# Fitting a minibinder to a bacterial HIT domain protein

The surface this binder covers runs from the N-terminal strand of a bacterial HIT domain-containing protein, across a partly hydrophobic recess, to a helix rich in arginine and lysine. Every structure here, and every conclusion about binding, comes from computation rather than measurement.

Target: MRTITLSNGETVEVDCLSCALTSGKVEPEGGVIAETEHFHAHQDVAYPIRGLVIVASKRHIKGLDELTEEEQPDYITFIAKIRKAQREVLGIESVYYFYNEDTTHHFHLWMVPRYDWMYQFGRSVESVRPVLLHARKNEKDHTNVLESIRMLTEVLNE

Starting binder: MTPEEYAYDYAVELREKLESVAAEILAENPNVDPAEVQEEVQDFLDEFYDFLEEALANPESYSSEEAFVQELRDEYNSLISTFQRMLFY

Predicted starting complex, target first:
Amino acid sequence: MRTITLSNGETVEVDCLSCALTSGKVEPEGGVIAETEHFHAHQDVAYPIRGLVIVASKRHIKGLDELTEEEQPDYITFIAKIRKAQREVLGIESVYYFYNEDTTHHFHLWMVPRYDWMYQFGRSVESVRPVLLHARKNEKDHTNVLESIRMLTEVLNE
Amino acid sequence: MTPEEYAYDYAVELREKLESVAAEILAENPNVDPAEVQEEVQDFLDEFYDFLEEALANPESYSSEEAFVQELRDEYNSLISTFQRMLFY
Repeated sequence: MRTITLSNGETVEVDCLSCALTSGKVEPEGGVIAETEHFHAHQDVAYPIRGLVIVASKRHIKGLDELTEEEQPDYITFIAKIRKAQREVLGIESVYYFYNEDTTHHFHLWMVPRYDWMYQFGRSVESVRPVLLHARKNEKDHTNVLESIRMLTEVLNE
Repeated sequence: MTPEEYAYDYAVELREKLESVAAEILAENPNVDPAEVQEEVQDFLDEFYDFLEEALANPESYSSEEAFVQELRDEYNSLISTFQRMLFY
């Protein structure tokens, strides 16, 4: 059981932040982008990058291999739909996909768009953290990010 | 307490909180390089110090001491929340 501080100063006691987000106990800013029976997608606006999406399993599992035979095709279909929306709705040409099993113990996938300004930090996965911190420091007005969330939400929930 | 004194108190508290969270990360993730975690702590502290420098240089931008303290609290909470989420992703 941990006490997590939310950006508005409120605290919640959770065993797992990802479980709290995927169950609706904690609401992401801008709301849920899309979900299936097994997966949840939102944007973490603390890192205000237009079109960034985080997909998490609703079940508390650690690894990709723990997905059931029902969950596996749902996962692939869901991330493919999100990737298509990123391309067609937001014009995103490139995305980095990653999940680090040794940081949190709840399966999720970052889908991080690559924009020209990011390449000052390099092209490898190691560049992603400097990119996230740069966005947080320099983009305090979340209007563009919240608009992109609405656009993705509309397409993915037609 | 003066605006500068409030800011100093928040900076001390932020460092302590970030170091506490960092200790939890290192305890739970034996393969994580302690130097990289400390670099992240310093990056978040530097962001708070950048915020403070701007806020203290522009005192006319706050309608009251209470408004200033609220903005300090908001930035403090935002940084902790972000740091906690970053290390759980």

The binder has 89 residues and three helices, the third making most of the contacts. Each design is compared with the reference, the best binder so far.

## E47Q and R85H

Under E47Q and R85H, predicted affinity moves downward. In the reference, binder Glu47 on helix 2 pairs with target Arg136 and Lys140, and Arg85 on helix 3 with target Asp44. The variant has no reliable pose. Removing both charges plausibly costs those salt bridges, but we cannot apportion the loss.

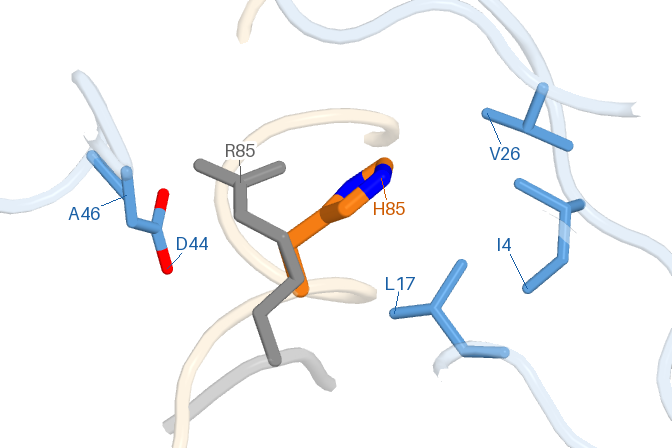
R85H near target Leu17 and Asp44, with the old side chain gray, the new one orange and target residues blue. Here and below, any dashes link polar atoms that lie close in one sampled model; the text follows the consensus of the predictions, so the two can differ.

## E36Q, E40H, L79E and L87F

After these mutations, the binder is expected to lose affinity. Binder Glu40 forms a salt bridge with target Arg129 in the reference, whereas Glu36, Leu79 and Leu87 only graze the target. Losing that bridge is a reasonable suspect, though the variant cannot be placed well enough to check.

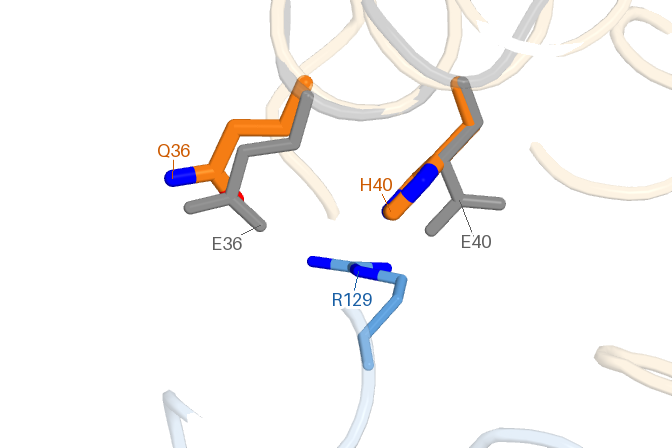
E40H and E36Q beside target Arg129, laid onto the reference pose.

## E40D, N77Y, T82A and Y89Q

The binder bearing these mutations is predicted to engage the target far more tightly, and becomes the reference. Its shorter Asp40 keeps the bridge to target Arg129. Tyr77 extends the old asparagine's contact with target Gly9 to Thr5 and Ser7, while Ala82 retains the backbone hydrogen bond to target Tyr47.

At the binder's C-terminus, Gln89 trades the tyrosine's packing against target Ile54 and Trp110 for a hydrogen bond to His42. Binder Glu24 also picks up a bridge to target Arg2. No one mutation can claim the gain.

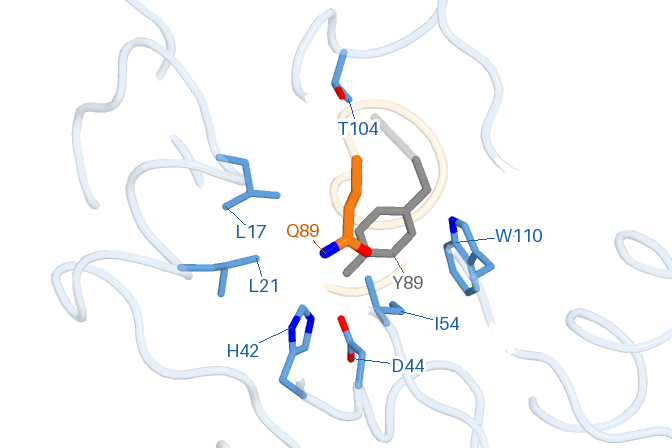
Y89Q among target residues including His42, Ile54 and Trp110.

## Y77Q, A82M, M86F and Q89L

With this set, modelled affinity falls sharply. No dependable pose emerges, so the explanation is inference. Glutamine lacks the broad ring of binder Tyr77, and leucine cannot reproduce Gln89's hydrogen bond to target His42. Binder Met82 and Phe86 also add bulk where helix 3 meets target Tyr47.

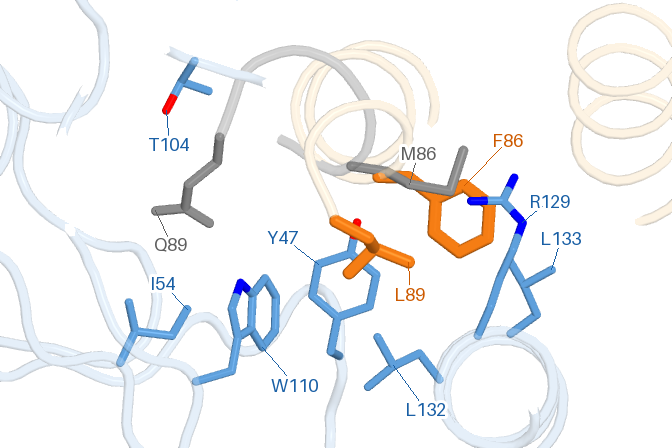
Q89L and M86F laid onto the reference pose, with target Tyr47, Ile54 and Trp110.

## K17A and Q89E

After K17A and Q89E, we expect a large loss of affinity, and the model finds no convincing placement. Binder Lys17, on helix 1, only brushes target Thr5 in the reference. Glutamate at 89 has glutamine's shape but brings a negative charge near target Asp44, which may be unwelcome. An effect of K17A cannot be excluded.

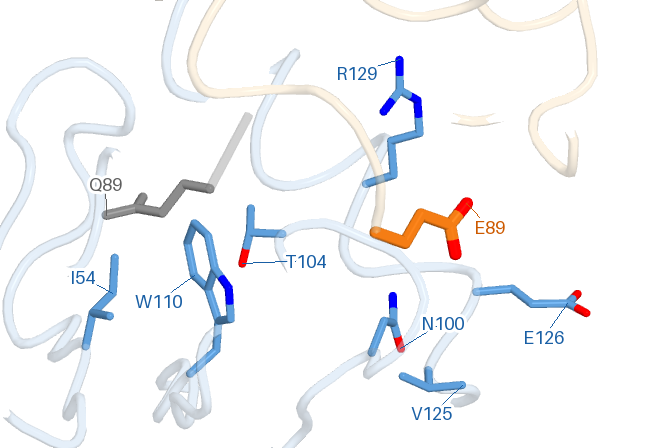
Q89E laid onto the reference pose, with target Ile54, Thr104 and Trp110.

## I25F and Q89F

The binder carrying I25F and Q89F is predicted to bind more tightly and takes over as the reference. Its Phe25 reaches target Thr103, where isoleucine made no lasting contact. Phe89 gives up the hydrogen bond to target His42 but packs against it and against Ser18, Leu21, Ile54 and His108, while its backbone bonds to Thr104. Either ring could help by covering more surface, although binder Gln84, Met86 and Phe88 lose some packing.

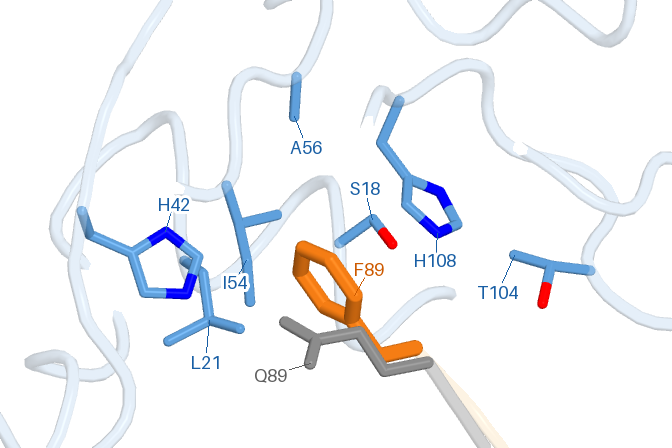
Q89F with target Ser18, Leu21, His42, Ile54 and His108.

## K17N, E24D, D43Y and A82I

Under these mutations, computed affinity drops steeply. Binder Asp24 loses the glutamate's bridge to target Arg2, perhaps for lack of reach, and Asn17 no longer brushes target Thr5. Tyr43 adds a hydrogen bond to the backbone of target Leu133, and Ile82 adds packing on target Ala46, but binder Glu47 stops packing against target Arg136 and Lys137. New contacts do not guarantee a better design.

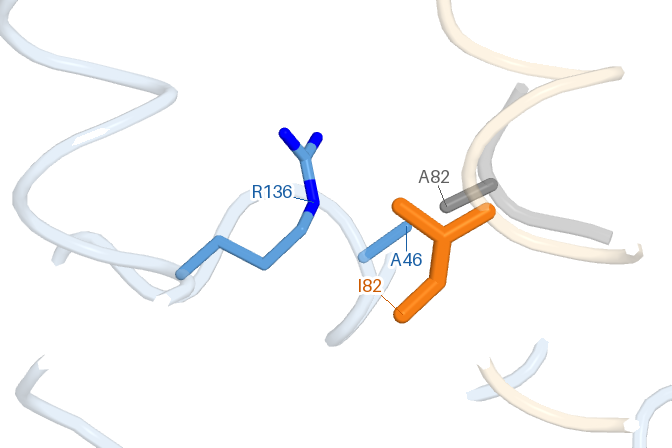
A82I beside target Ala46 and Arg136.

## E28Q and D43N

After E28Q and D43N, the binder shows a predicted loss in affinity. Both replace an acid with its amide. Binder Gln28 keeps only a hydrogen bond to target Arg2 in place of a salt bridge, and Asn43 draws back from target Leu133. Binder Glu75 also loses its bridge to target Lys140. Weaker charge pairing is a plausible cause.

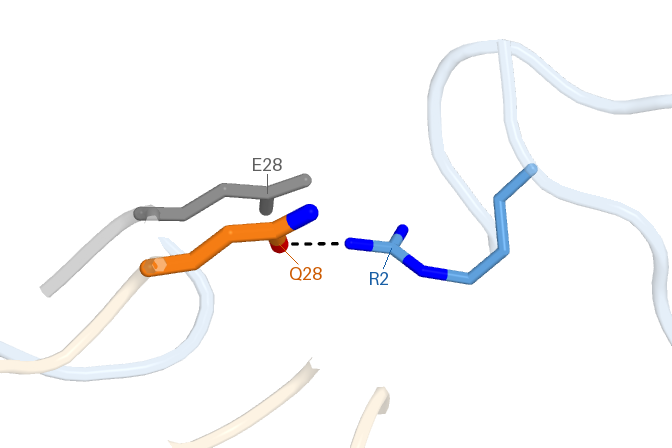
E28Q beside target Arg2.

## E24V, E39R, D50A and Y77W

The binder with these mutations is modelled as binding far less tightly, without a trustworthy pose. Valine and alanine remove the acids that bridge binder position 24 to target Arg2 and position 50 to target Lys137, probably at some cost. Binder Glu39 has no stable contact to lose, and we cannot tell whether Trp77 fits the target's Thr5 to Gly9 stretch.

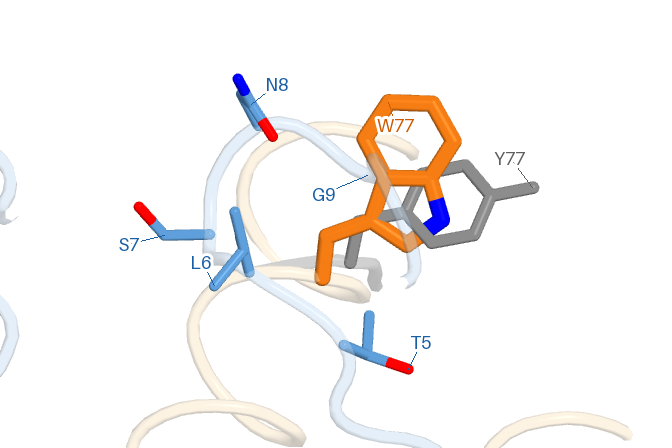
Y77W with target Thr5 through Gly9.

## E24L, D40N, E75I and F88W

Here predicted affinity moves a long way down. Binder Leu24 and Ile75 lose the bridges to target Arg2 and Lys140, and Asn40 holds target Arg129 by a hydrogen bond alone. Trp88 extends the old phenylalanine's packing from target Arg2 onto Ile4, but this apparently cannot offset the missing charges.

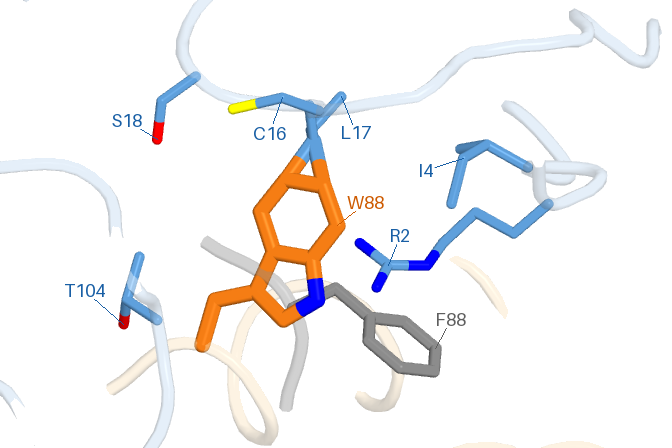
F88W with target Arg2, Ile4 and Leu17.

## E47T and I80N

After E47T and I80N, a large loss in affinity is expected. Short, neutral binder Thr47 scarcely reaches target Arg136 and Lys140, which the glutamate bridged. Binder Glu75 loses its bridge too, though Glu39 and Asp43 find new basic partners. Asn80 still lies against target Thr5, so position 47 is the likelier cause, although a polar residue at 80 may also hurt.

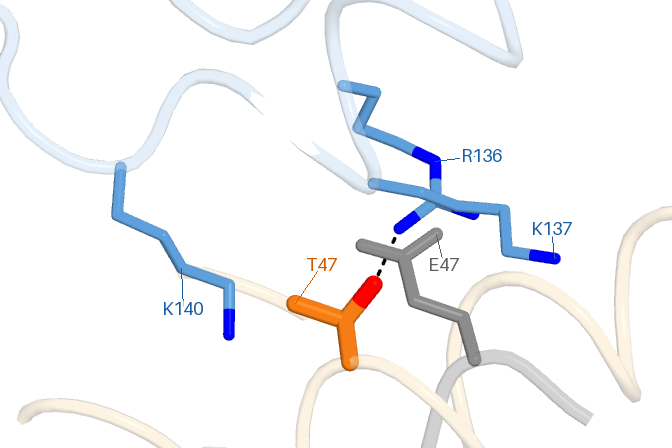
E47T with target Arg136, Lys137 and Lys140.

## R85T and F89Y

The binder bearing R85T and F89Y is predicted to hold the target much less tightly. Its Thr85 hydrogen-bonds to target Asp44 but lacks the arginine's bridges to Glu29 and Asp44. Tyr89 packs against target Leu17, Leu21 and Trp110, abandoning the phenylalanine's contacts with His42, Ile54 and His108 and the backbone bond to Thr104. The added hydroxyl may unseat the ring, or the change at 85 may be responsible.

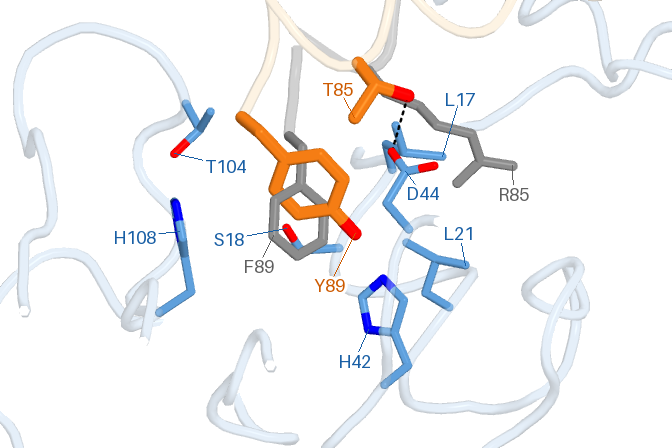
F89Y and R85T with target Leu17, Leu21, His42 and Asp44.

## S81I and M86I

Under S81I and M86I, modelled affinity falls heavily. Binder Ile81 adds target Thr5 to the serine's contacts with Leu6 and Ser7. Ile86 packs on target Tyr47, Arg129, Leu132 and Leu133, where methionine only grazed Tyr47. However, the whole binder shifts, separating its Glu24 from target Arg2 and its Phe25 from target Thr103. These branched side chains may be too bulky for the original seating.

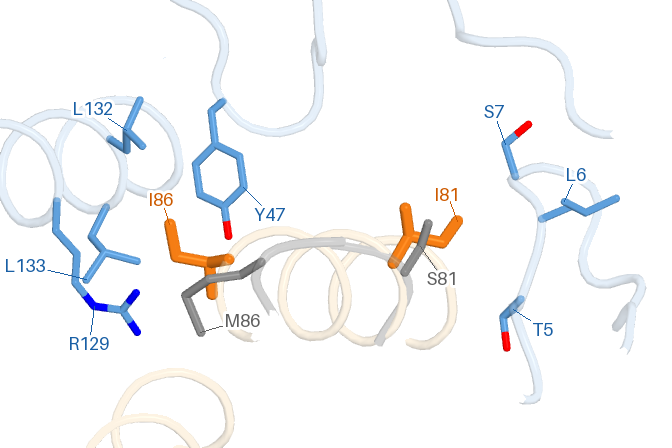
S81I and M86I with target Thr5, Leu6, Ser7, Tyr47 and Leu133.

## S78Q and R85F

After S78Q and R85F, the binder shows a predicted gain in affinity and becomes the reference. Its Gln78 hydrogen-bonds to target Arg136, whereas the serine only skimmed target Ser7. Phe85 exchanges the bridges to target Glu29 and Asp44 for packing on Leu17 and Leu21.

So position 85 need not be charged. A large hydrophobic ring may suit these leucines better than histidine or threonine would, though Gln78 could share the credit.

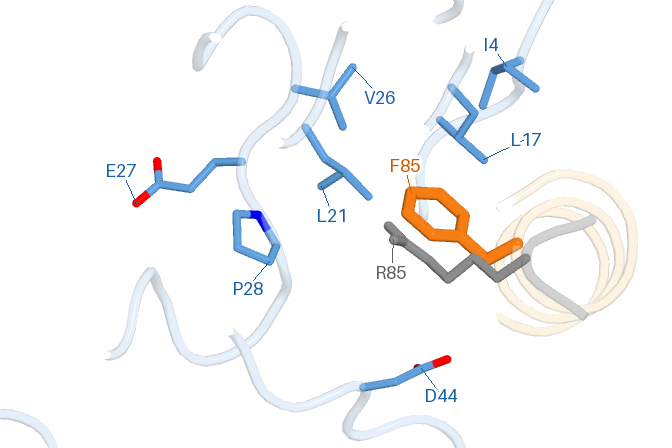
R85F with target Leu17, Leu21 and Asp44.

## E39R, D43T, F51N and F89Q

The binder with these mutations is expected to engage the target more tightly, and it is carried forward. Its Arg39 makes no persistent contact, Thr43 grazes target Leu133 as the aspartate did, and Asn51 now just reaches target Lys140. Gln89 replaces the ring's broad packing with hydrogen bonds to target His42 and Asp44, keeping the backbone bond to Thr104. Perhaps Asp44 is more available now that binder Arg85 is gone.

Elsewhere, binder Phe44 gains packing on target Tyr47 and Leu133, and Ser81 bonds to the backbone of target Ser7, while Tyr77 loses some contact. We cannot isolate the cause of the gain.

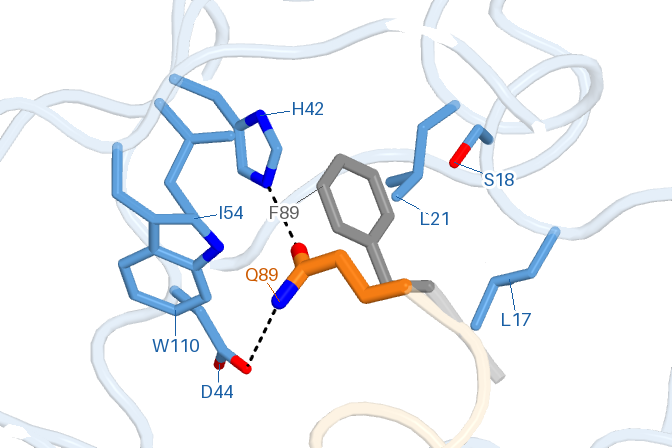
F89Q with target Leu21, His42 and Asp44.

## The resulting binder

That last design is the best overall, with a confidently modelled interface and a predicted affinity far above the start. It carries I25F, E39R, E40D, D43T, F51N, N77Y, S78Q, T82A, R85F and Y89Q.

Final binder: MTPEEYAYDYAVELREKLESVAAEFLAENPNVDPAEVQRDVQTFLDEFYDNLEEALANPESYSSEEAFVQELRDEYYQLISAFQFMLFQ

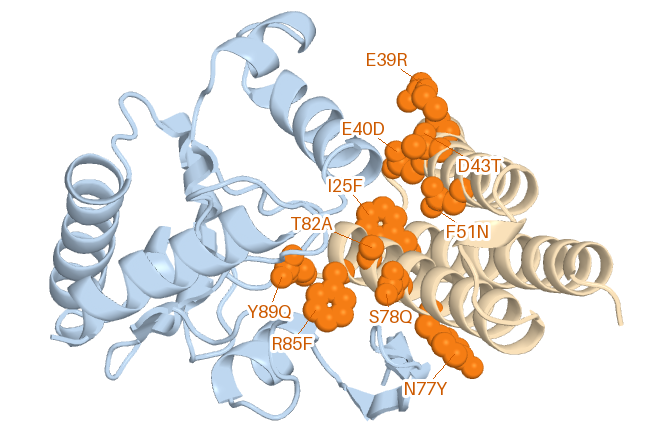
The final complex, with the target pale blue, the binder pale orange and side chains that differ from the start as orange spheres.

## What this target wants

The predictions favor acids facing the target's basic residues: binder Glu24 and Glu28 at Arg2, Asp40 at Arg129, and Glu47 at Arg136 and Lys140. Every design that neutralizes one of these fares worse, though always alongside other mutations.

Between those anchors, they favor small residues at binder positions 81 and 82, with Ser81 and Gln84 hydrogen-bonding to the backbone of the target's N-terminal segment. Hydrophobic side chains supply the packing: binder Phe85 on target Leu17 and Leu21, Phe44 and Met86 on Tyr47, Phe88 on Arg2 and Leu17, and Phe25 on Thr103. Binder position 89 accepts phenylalanine or glutamine, with glutamine favored in the final setting, where it bonds to target His42 and Asp44.

The models argue against glutamate at binder position 89, a shortened side chain at 24, bulk at 81 or 82, and replacing Met86 with isoleucine or phenylalanine. Since mutations always come in groups here, these are leads to test singly.